The target is pyrimidine/purine nucleoside phosphorylase.

Target sequence: MLKHNTYFDGRVQSVGFERNGLKATVGVIEPGEYHFGTGAAERMTVTSGQLKVKQAGGNDWVTYPQGTSFEVAANSGFDVQAVGGPAAYLCEFLG

Starting nanobody, numbered sequentially along the chain: QVQLQESGGGLVQAGGSLRLSCTVSGRTSSKSGMGWFRQAAGKGREFVAAMNLRDGTTYHTDSVKGRFTISKDSAKNTMYLQMNSLKPEDTAVYYCAHQYWFSERLDENQYSNWGQGTQVTVSS

Modelled complex:
Amino acid sequence: MLKHNTYFDGRVQSVGFERNGLKATVGVIEPGEYHFGTGAAERMTVTSGQLKVKQAGGNDWVTYPQGTSFEVAANSGFDVQAVGGPAAYLCEFLG
Amino acid sequence: QVQLQESGGGLVQAGGSLRLSCTVSGRTSSKSGMGWFRQAAGKGREFVAAMNLRDGTTYHTDSVKGRFTISKDSAKNTMYLQMNSLKPEDTAVYYCAHQYWFSERLDENQYSNWGQGTQVTVSS
């Protein structure tokens, strides 16, 4: 059974699944800025649109266009913006 | 490393109250979050309540709003779940959990440290 997740009063939503023993989600983010904390390390791949990302402890926003990926350490977090429209992503838990 | 120990589970009649405790050891910070989850027999683990430690903001799943209250005693490094008006549907193993960086993604994937769980059984 797929698991539907809703965050930020519905402005971010995802569907979780497992592939090859690893947990993952496919999600969509409405325009805005969001704070995501991490448990396991995550690899985020932008599948549509673009994301601007600021890692915990950093001051720089980096833009990730469609088809690009970034990783976030375990026990950490990141700020993320969907700019100019909604963005879609694949999140893989690197556990 | 953060370690968690739950206590306070047990058998209680419907309509009764129970207070769970979670003792936290190891380094935490004002950026951390704490939460309570539960797992009924044969079901997945589900979100119950969470607290952002920076400002004390709390979150509760709809089925427990008005009945359960998450709270913290900073002097004792202890988090609580006060459970009132208990129902048989609340029967589950209850887990406390910790995340190093609070997230409004209120599902189990964002939590790094887990207790062993404490059984709560609500009889009709």
């Amino acid at each position: 059974m797929l698991k539907h997740n809703t965050y930020f009063d519905g402005r971010v939503q995802s569907v979780g699944f497992e592939r090859n023993g690893l947990k993952a989600t496919v999600g969509v983010i409405e325009p805005g800025e969001y704070h995501f904390g991490t448990g396991a390390a995550e690899r985020m791949t932008v599948t549509s649109g673009q994301l601007k990302v600021k890692q915990a402890g950093g001051n720089d926003w980096v833009t990730y266009p469609q088809g690009t990926s970034f990783e976030v350490a375990a026990n950490s977090g990141f700020d993320v913006q969907a700019v100019g429209g909604p963005a879609a992503y694949l999140c893989e838990f690197l556990g | 490393q953060v370690q968690l120990q739950e206590s306070g589970g047990g058998l209680v009649q419907a309509g009764g109250s129970l207070r769970l405790s979670c003792t936290v050891s190891g380094r935490t910070s004002s950026k951390s979050g704490m939460g309570w989850f539960r797992q009924a027999a044969g079901k997945g683990r589900e979100f119950v309540a969470a607290m952002n430690l920076r400002d004390g903001t709390t979150y509760h799943t709809d089925s427990v709003k008005g009945r359960f209250t998450i709270s913290k005693d900073s002097a004792k490094n202890t988090m609580y779940l006060q459970m009132n008006s208990l129902k048989p549907e609340d029967t589950a193993v209850y887990y406390c959990a910790h995340q190093y960086w609070f997230s409004e993604r209120l599902d189990e994937n964002q939590y790094s440290n887990w207790g062993q769980g404490t059984q709560v059984t609500v009889s009709s």

All structures and outcomes described here are model predictions, not experimental measurements.

Carrying Arg105Phe in CDR3, the nanobody's predicted complex with the target appears less stable than that of the starting design. Arg105 lies against the target's Tyr7 and Phe36, hydrogen-bonds to the Gly37 backbone and forms a salt bridge with Glu42. The variant cannot be placed reliably, perhaps because phenylalanine can supply packing but neither polar interaction.

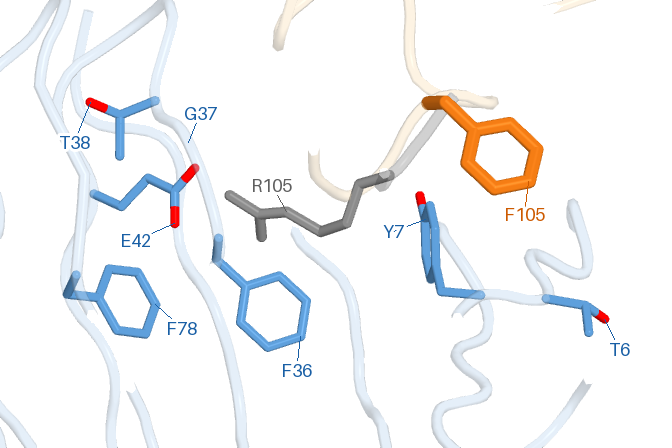
Arg105Phe near target Tyr7, Phe36, Gly37 and Glu42, with the old side chain gray, the new one orange and target residues blue. Here and below, any dashes link polar atoms that lie close in one sampled model; the text follows the consensus of the predictions, so the two can differ.

The CDR3 combination of Ser103Met, Arg105Tyr and Glu108Trp is a predicted loss for binding. Ser103 sits against target Gly37 and hydrogen-bonds to its backbone, as Arg105 does, while Glu108 only grazes target Lys23. No dependable binding geometry emerges. Replacing both partners of Gly37 may be responsible, but the swaps cannot be separated.

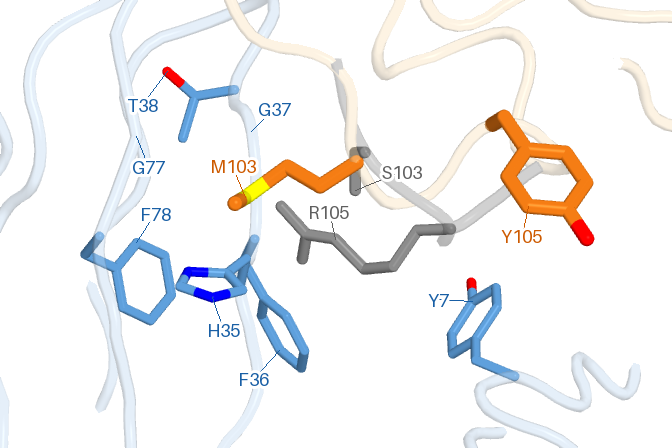
Ser103Met and Arg105Tyr, laid onto the earlier design's pose, near target Tyr7, Phe36 and Gly37.

The modelled grip of the Gln110Tyr variant on the target tightens. In CDR3, Gln110 only brushes the target's Gly37 to Gly39, Glu42 and Phe93, whereas tyrosine rests against Phe93, a plausible aromatic match. Elsewhere, binder Phe102 gains a backbone hydrogen bond with target Gly37, and binder Glu104 gains packing and hydrogen bonding with target His35. This becomes the best design so far.

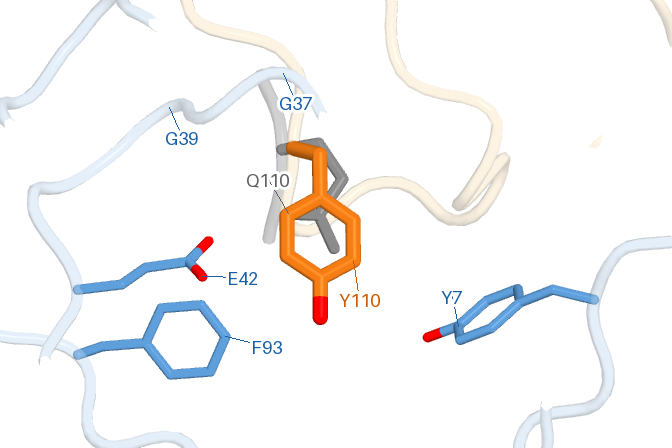
Gln110Tyr near target Gly37, Glu42 and Phe93.

With that design as the baseline, Glu104Leu sharply lowers predicted affinity. Glu104, in CDR3, lies against the target's Phe8 and His35 and hydrogen-bonds to the His35 backbone. The leucine variant has no well-defined placement, suggesting that a greasy side chain cannot stand in for glutamate here, even beside aromatic rings.

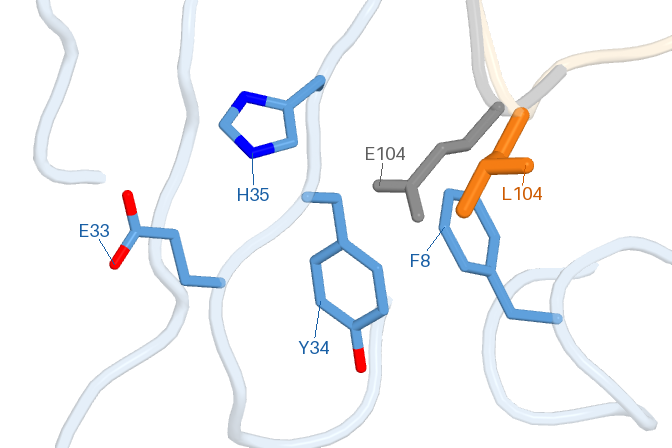
Glu104Leu near target Phe8 and His35.

Carrying Arg54Thr, Arg105Tyr and Asp107Ser, the modelled complex appears much less stable than the best design so far. Arg54, in CDR2, makes only glancing contact with target His35. Arg105 and Asp107 are more closely engaged: both lie against target Tyr7, and Asp107 hydrogen-bonds to it. The variant's position is uncertain, and no single swap can be blamed from this step.

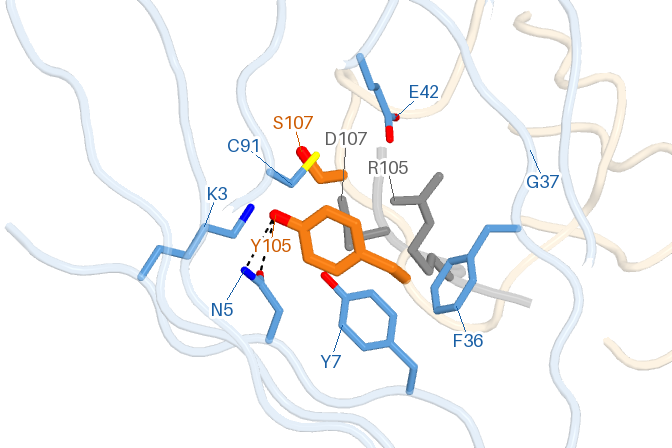
Arg105Tyr and Asp107Ser near target Tyr7, Phe36 and Glu42.

Asp107Ser alone is a large predicted loss for binding, so it could account for the previous result. Aspartate's packing and hydrogen bond with target Tyr7 give way to an unresolved binding mode. Serine can also hydrogen-bond, but it may lack the reach or charge needed here.

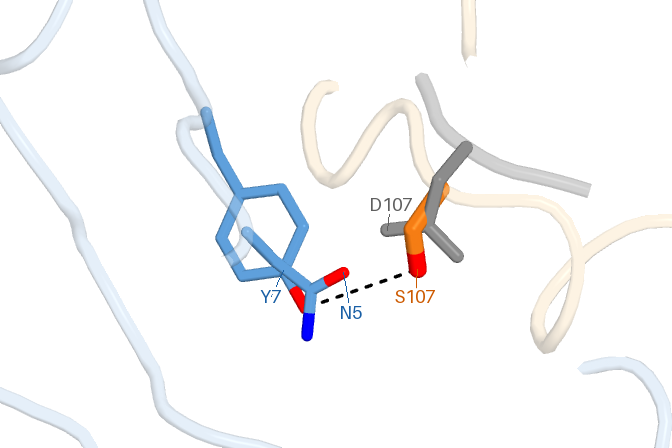
Asp107Ser near target Asn5 and Tyr7.

The predicted grip of the Trp101Ser variant tightens greatly. In CDR3, Trp101 covers the target's His35, Gly37, Ala56, Ser76 and Gly77, while serine retains only a hydrogen bond to His35. Binder Ser103 shifts its packing from target Gly37 to His35, and binder Phe102 and Glu104 lose backbone-to-backbone hydrogen bonds. These contacts do not explain the gain, although the bulky ring may have hindered the loop's fit. Ser101 joins Tyr110 in the best design so far.

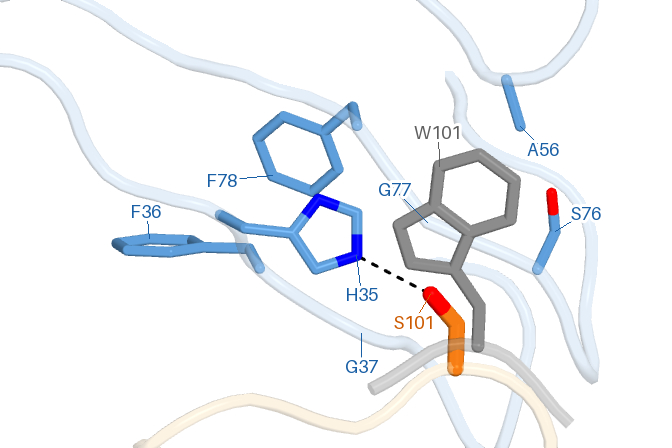
Trp101Ser near target His35, Gly37, Ala56, Ser76 and Gly77.

Relative to this new baseline, Asp107Glu lowers computed affinity. Glutamate preserves the interactions with target Tyr7 and adds a salt bridge to Lys3, while binder Glu104 gains a hydrogen bond to the target's Phe8 backbone. However, binder Asn109 leaves target Phe93. The longer acid may displace the loop enough to outweigh the new bonds.

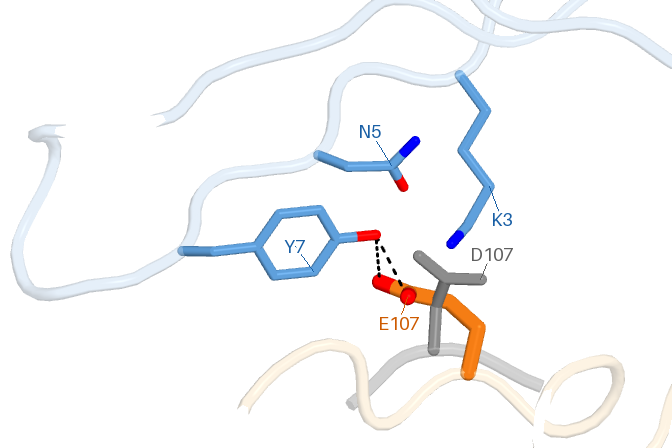
Asp107Glu near target Lys3, Asn5 and Tyr7.

Carrying Tyr111Ile, the predicted complex appears far less stable than the best design so far. This CDR3 tyrosine scarcely reaches target Gly39, yet without it the nanobody cannot be positioned with confidence. So slight a contact does not explain the loss; the ring may instead support the loop's shape.

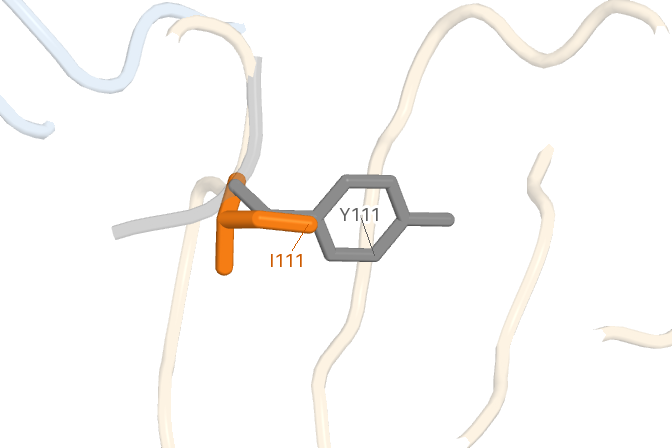
Tyr111Ile, with no target residue close enough to be drawn.

Asp107Gly is a predicted loss for binding. Without a side chain, the position gives up its hydrogen bond and packing with target Tyr7 and only skims the ring. With longer, shorter and absent side chains all faring worse, aspartate seems to offer the best match of length and charge. The contacts do not reveal why glycine appears less costly than serine.

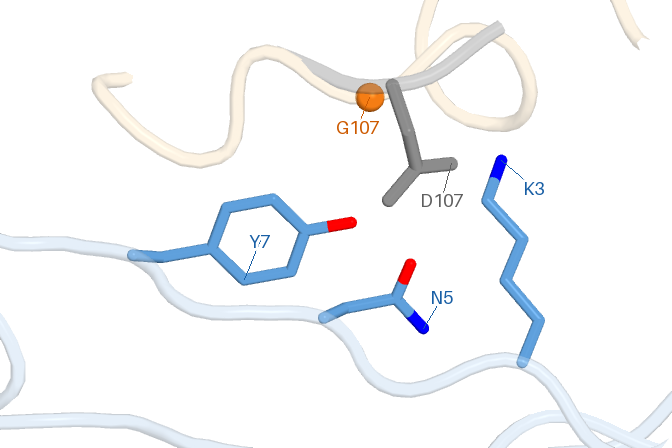
Asp107Gly near target Lys3, Asn5 and Tyr7.

The modelled grip of the variant combining Ser103Asp, Asp107Glu and Asn109Ile loosens greatly. Asp103 keeps serine's contacts with target Phe36 and the Gly37 backbone but leaves His35. Glu107 still holds target Tyr7, and Ile109 adds target Lys23 to asparagine's contact with Phe93. Binder Glu104 gains a hydrogen bond to the target's Phe8 backbone, while binder Arg105 loses its salt bridge to target Glu42. Glu107, unfavorable alone, may contribute, but the size of the drop is unexplained.

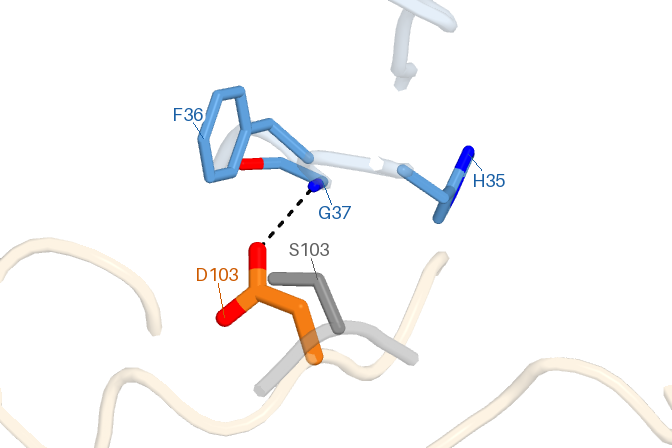
Ser103Asp near target His35, Phe36 and Gly37.

With the best design so far as the baseline, Leu106Pro lowers predicted affinity. In CDR3, leucine is at the fringe of target Tyr7, whereas proline settles against it, and binder Arg105 gains contact with target Phe8. Neighboring Asp107, however, loses both its packing and its hydrogen bond with Tyr7. Proline's constrained backbone may turn that aspartate away from its partner.

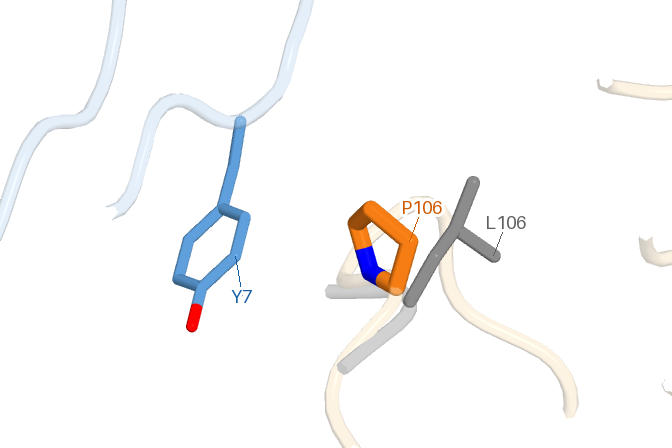
Leu106Pro beside target Tyr7.

Carrying Ser101Gln, Glu104Tyr and Asn109Trp, the computed complex appears much less stable than the best design so far. Gln101 keeps the hydrogen bond to target His35 and adds packing there and on Ser76, and Tyr104 stays against target Phe8. Trp109 spreads beyond target Phe93 to Gly16, Lys23 and Thr25, while binder Ser103 shifts from target His35 back to Gly37. The broader contact does not explain the loss, and although crowding is possible, no swap is isolated.

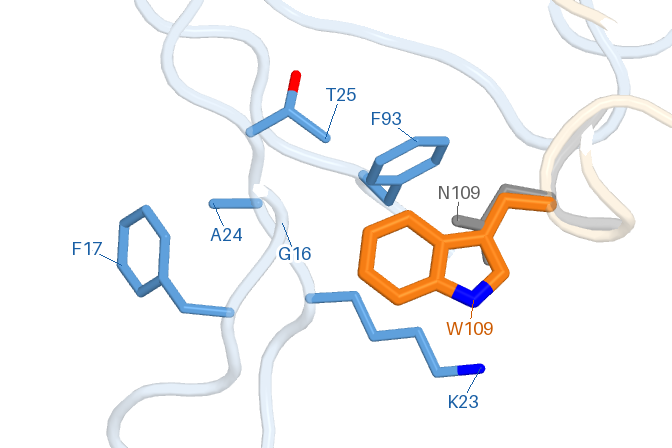
Asn109Trp near target Gly16, Lys23, Thr25 and Phe93.

Together, Ser103Asp, Asp107Glu and Asn109Asp are a large predicted loss for binding. The original residues engage the target's His35 to Gly37, Tyr7 and Phe93, respectively, but the variant has no trustworthy placement. Adding acids to an already acidic loop, one beside the nonpolar Phe93, may be costly, and Glu107 is again present.

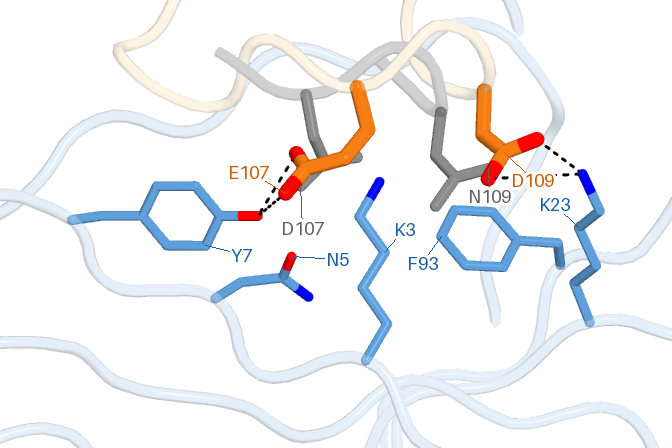
Asn109Asp and Asp107Glu near target Lys3, Tyr7, Lys23 and Phe93.

The predicted grip of the variant combining Gln99Arg, Ser103Asp and Asn109Ile tightens. At CDR3 position 99, glutamine has no persistent target contact and arginine just reaches target Gly37. Asp103 preserves serine's contacts with target His35, Phe36 and Gly37, while Ile109 lies against both Lys23 and Phe93, whose nonpolar surfaces should suit it. Binder Asp107 gains a salt bridge to target Lys3, and binder Arg105 picks up target Phe8 but loses its bridge to Glu42. Asp103 and Ile109 fared poorly alongside Glu107, so keeping Asp107, adding Arg99 or both may make the difference. All three swaps enter the best design so far.

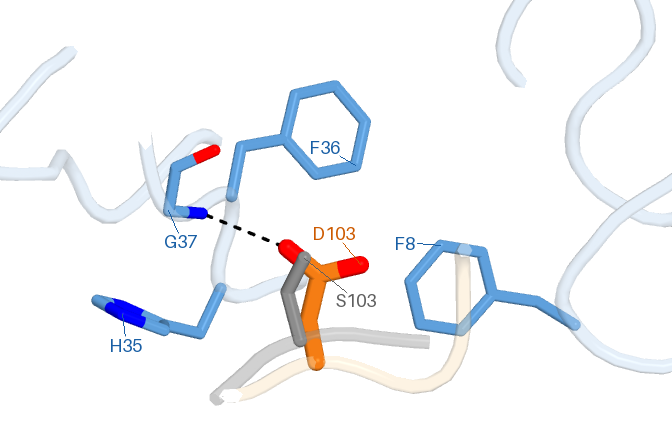
Ser103Asp near target Phe8, His35, Phe36 and Gly37.

Against this baseline, Tyr100Lys, Asp103Asn and Glu104Lys together sharply lower modelled affinity. In CDR3, Tyr100 rests on target Asn75, Asp103 on His35 and Phe36, and Glu104 on Phe8. The variant's binding geometry is indeterminate. The strong shift toward positive charge may be at fault, though the individual effects are unknown.

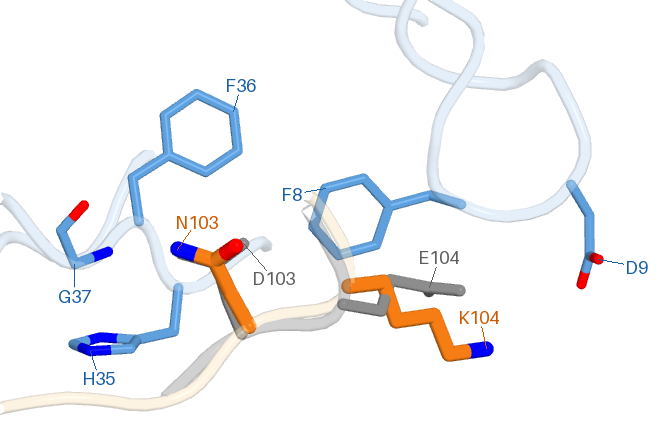
Asp103Asn and Glu104Lys, laid onto the earlier design's pose, near target Phe8, His35 and Phe36.

Carrying Ser112Asn, the predicted complex appears far less stable than the best design so far. Ser112, in CDR3, hydrogen-bonds to target Asn75. Asparagine keeps that bond, packs against Asn75 and adds hydrogen bonds to the target backbone at Thr38 and Gly39. These additions do not account for the loss, though fitting the larger amide may strain the loop.

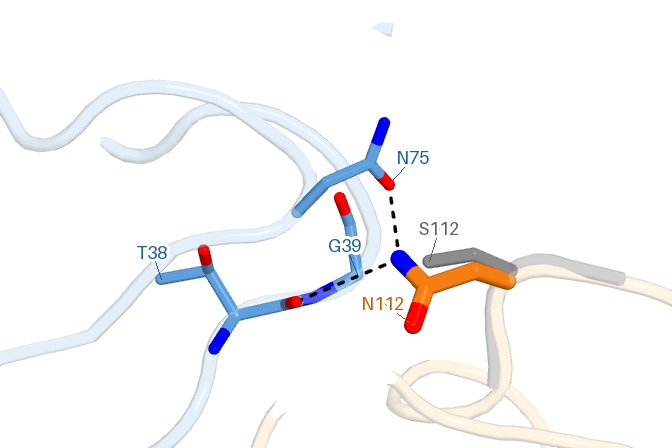
Ser112Asn near target Thr38, Gly39 and Asn75.

Asp103Tyr is a large predicted loss for binding. Aspartate nestles against the target's His35 and Phe36 and hydrogen-bonds to the Gly37 backbone, whereas the tyrosine variant cannot be reliably placed. Serine and aspartate both fit here, so the ring is probably too bulky.

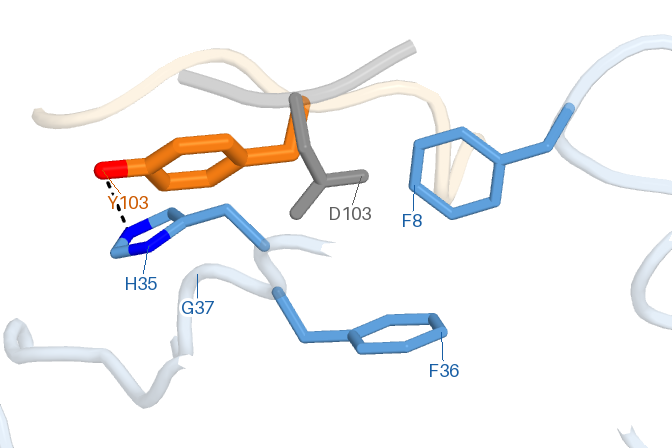
Asp103Tyr near target Phe8, His35, Phe36 and Gly37.

The best design overall carries Gln99Arg, Trp101Ser, Ser103Asp, Asn109Ile and Gln110Tyr. It is predicted to bind far better than the starting nanobody, with a confidently modelled interface.

Final sequence: QVQLQESGGGLVQAGGSLRLSCTVSGRTSSKSGMGWFRQAAGKGREFVAAMNLRDGTTYHTDSVKGRFTISKDSAKNTMYLQMNSLKPEDTAVYYCAHRYSFDERLDEIYYSNWGQGTQVTVSS

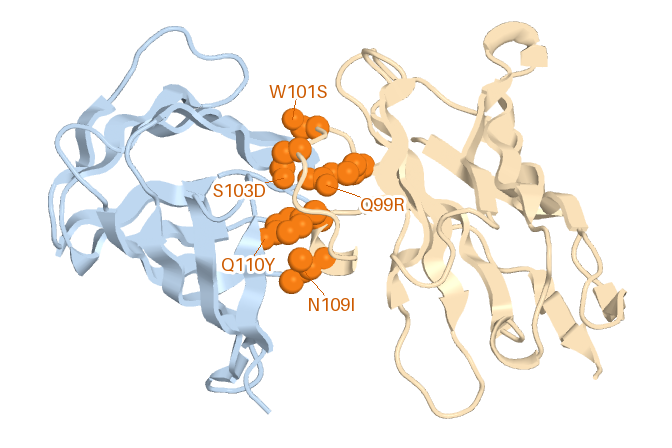
The whole final complex, with the target pale blue, the binder pale orange and side chains that differ from the start as orange spheres.

On this target, the predictions favor an interface carried by CDR3. Small polar side chains suit binder positions 101, 103 and 112: serine at target His35, serine or aspartate at the Gly37 backbone, and serine at Asn75, where binder Tyr100 also rests. The target's Tyr7, Phe8 and Phe36 are best met by binder Glu104, Arg105 and Asp107, the last also pairing with target Lys3. Arginine's packing and backbone hydrogen bond persist, while its salt bridge to target Glu42 appears dispensable. Target Phe93 favors an aromatic partner at binder position 110 and accommodates isoleucine at 109, although Ile109, Asp103 and Arg99 are supported only as a group.

The predictions disfavor bulky rings at binder positions 101 and 103, leucine at 104, aromatics at 105, proline at 106, changes to the length or charge of Asp107, isoleucine in place of Tyr111 and asparagine at 112. Added contacts alone are a poor guide, and a well-fitting loop appears to matter more.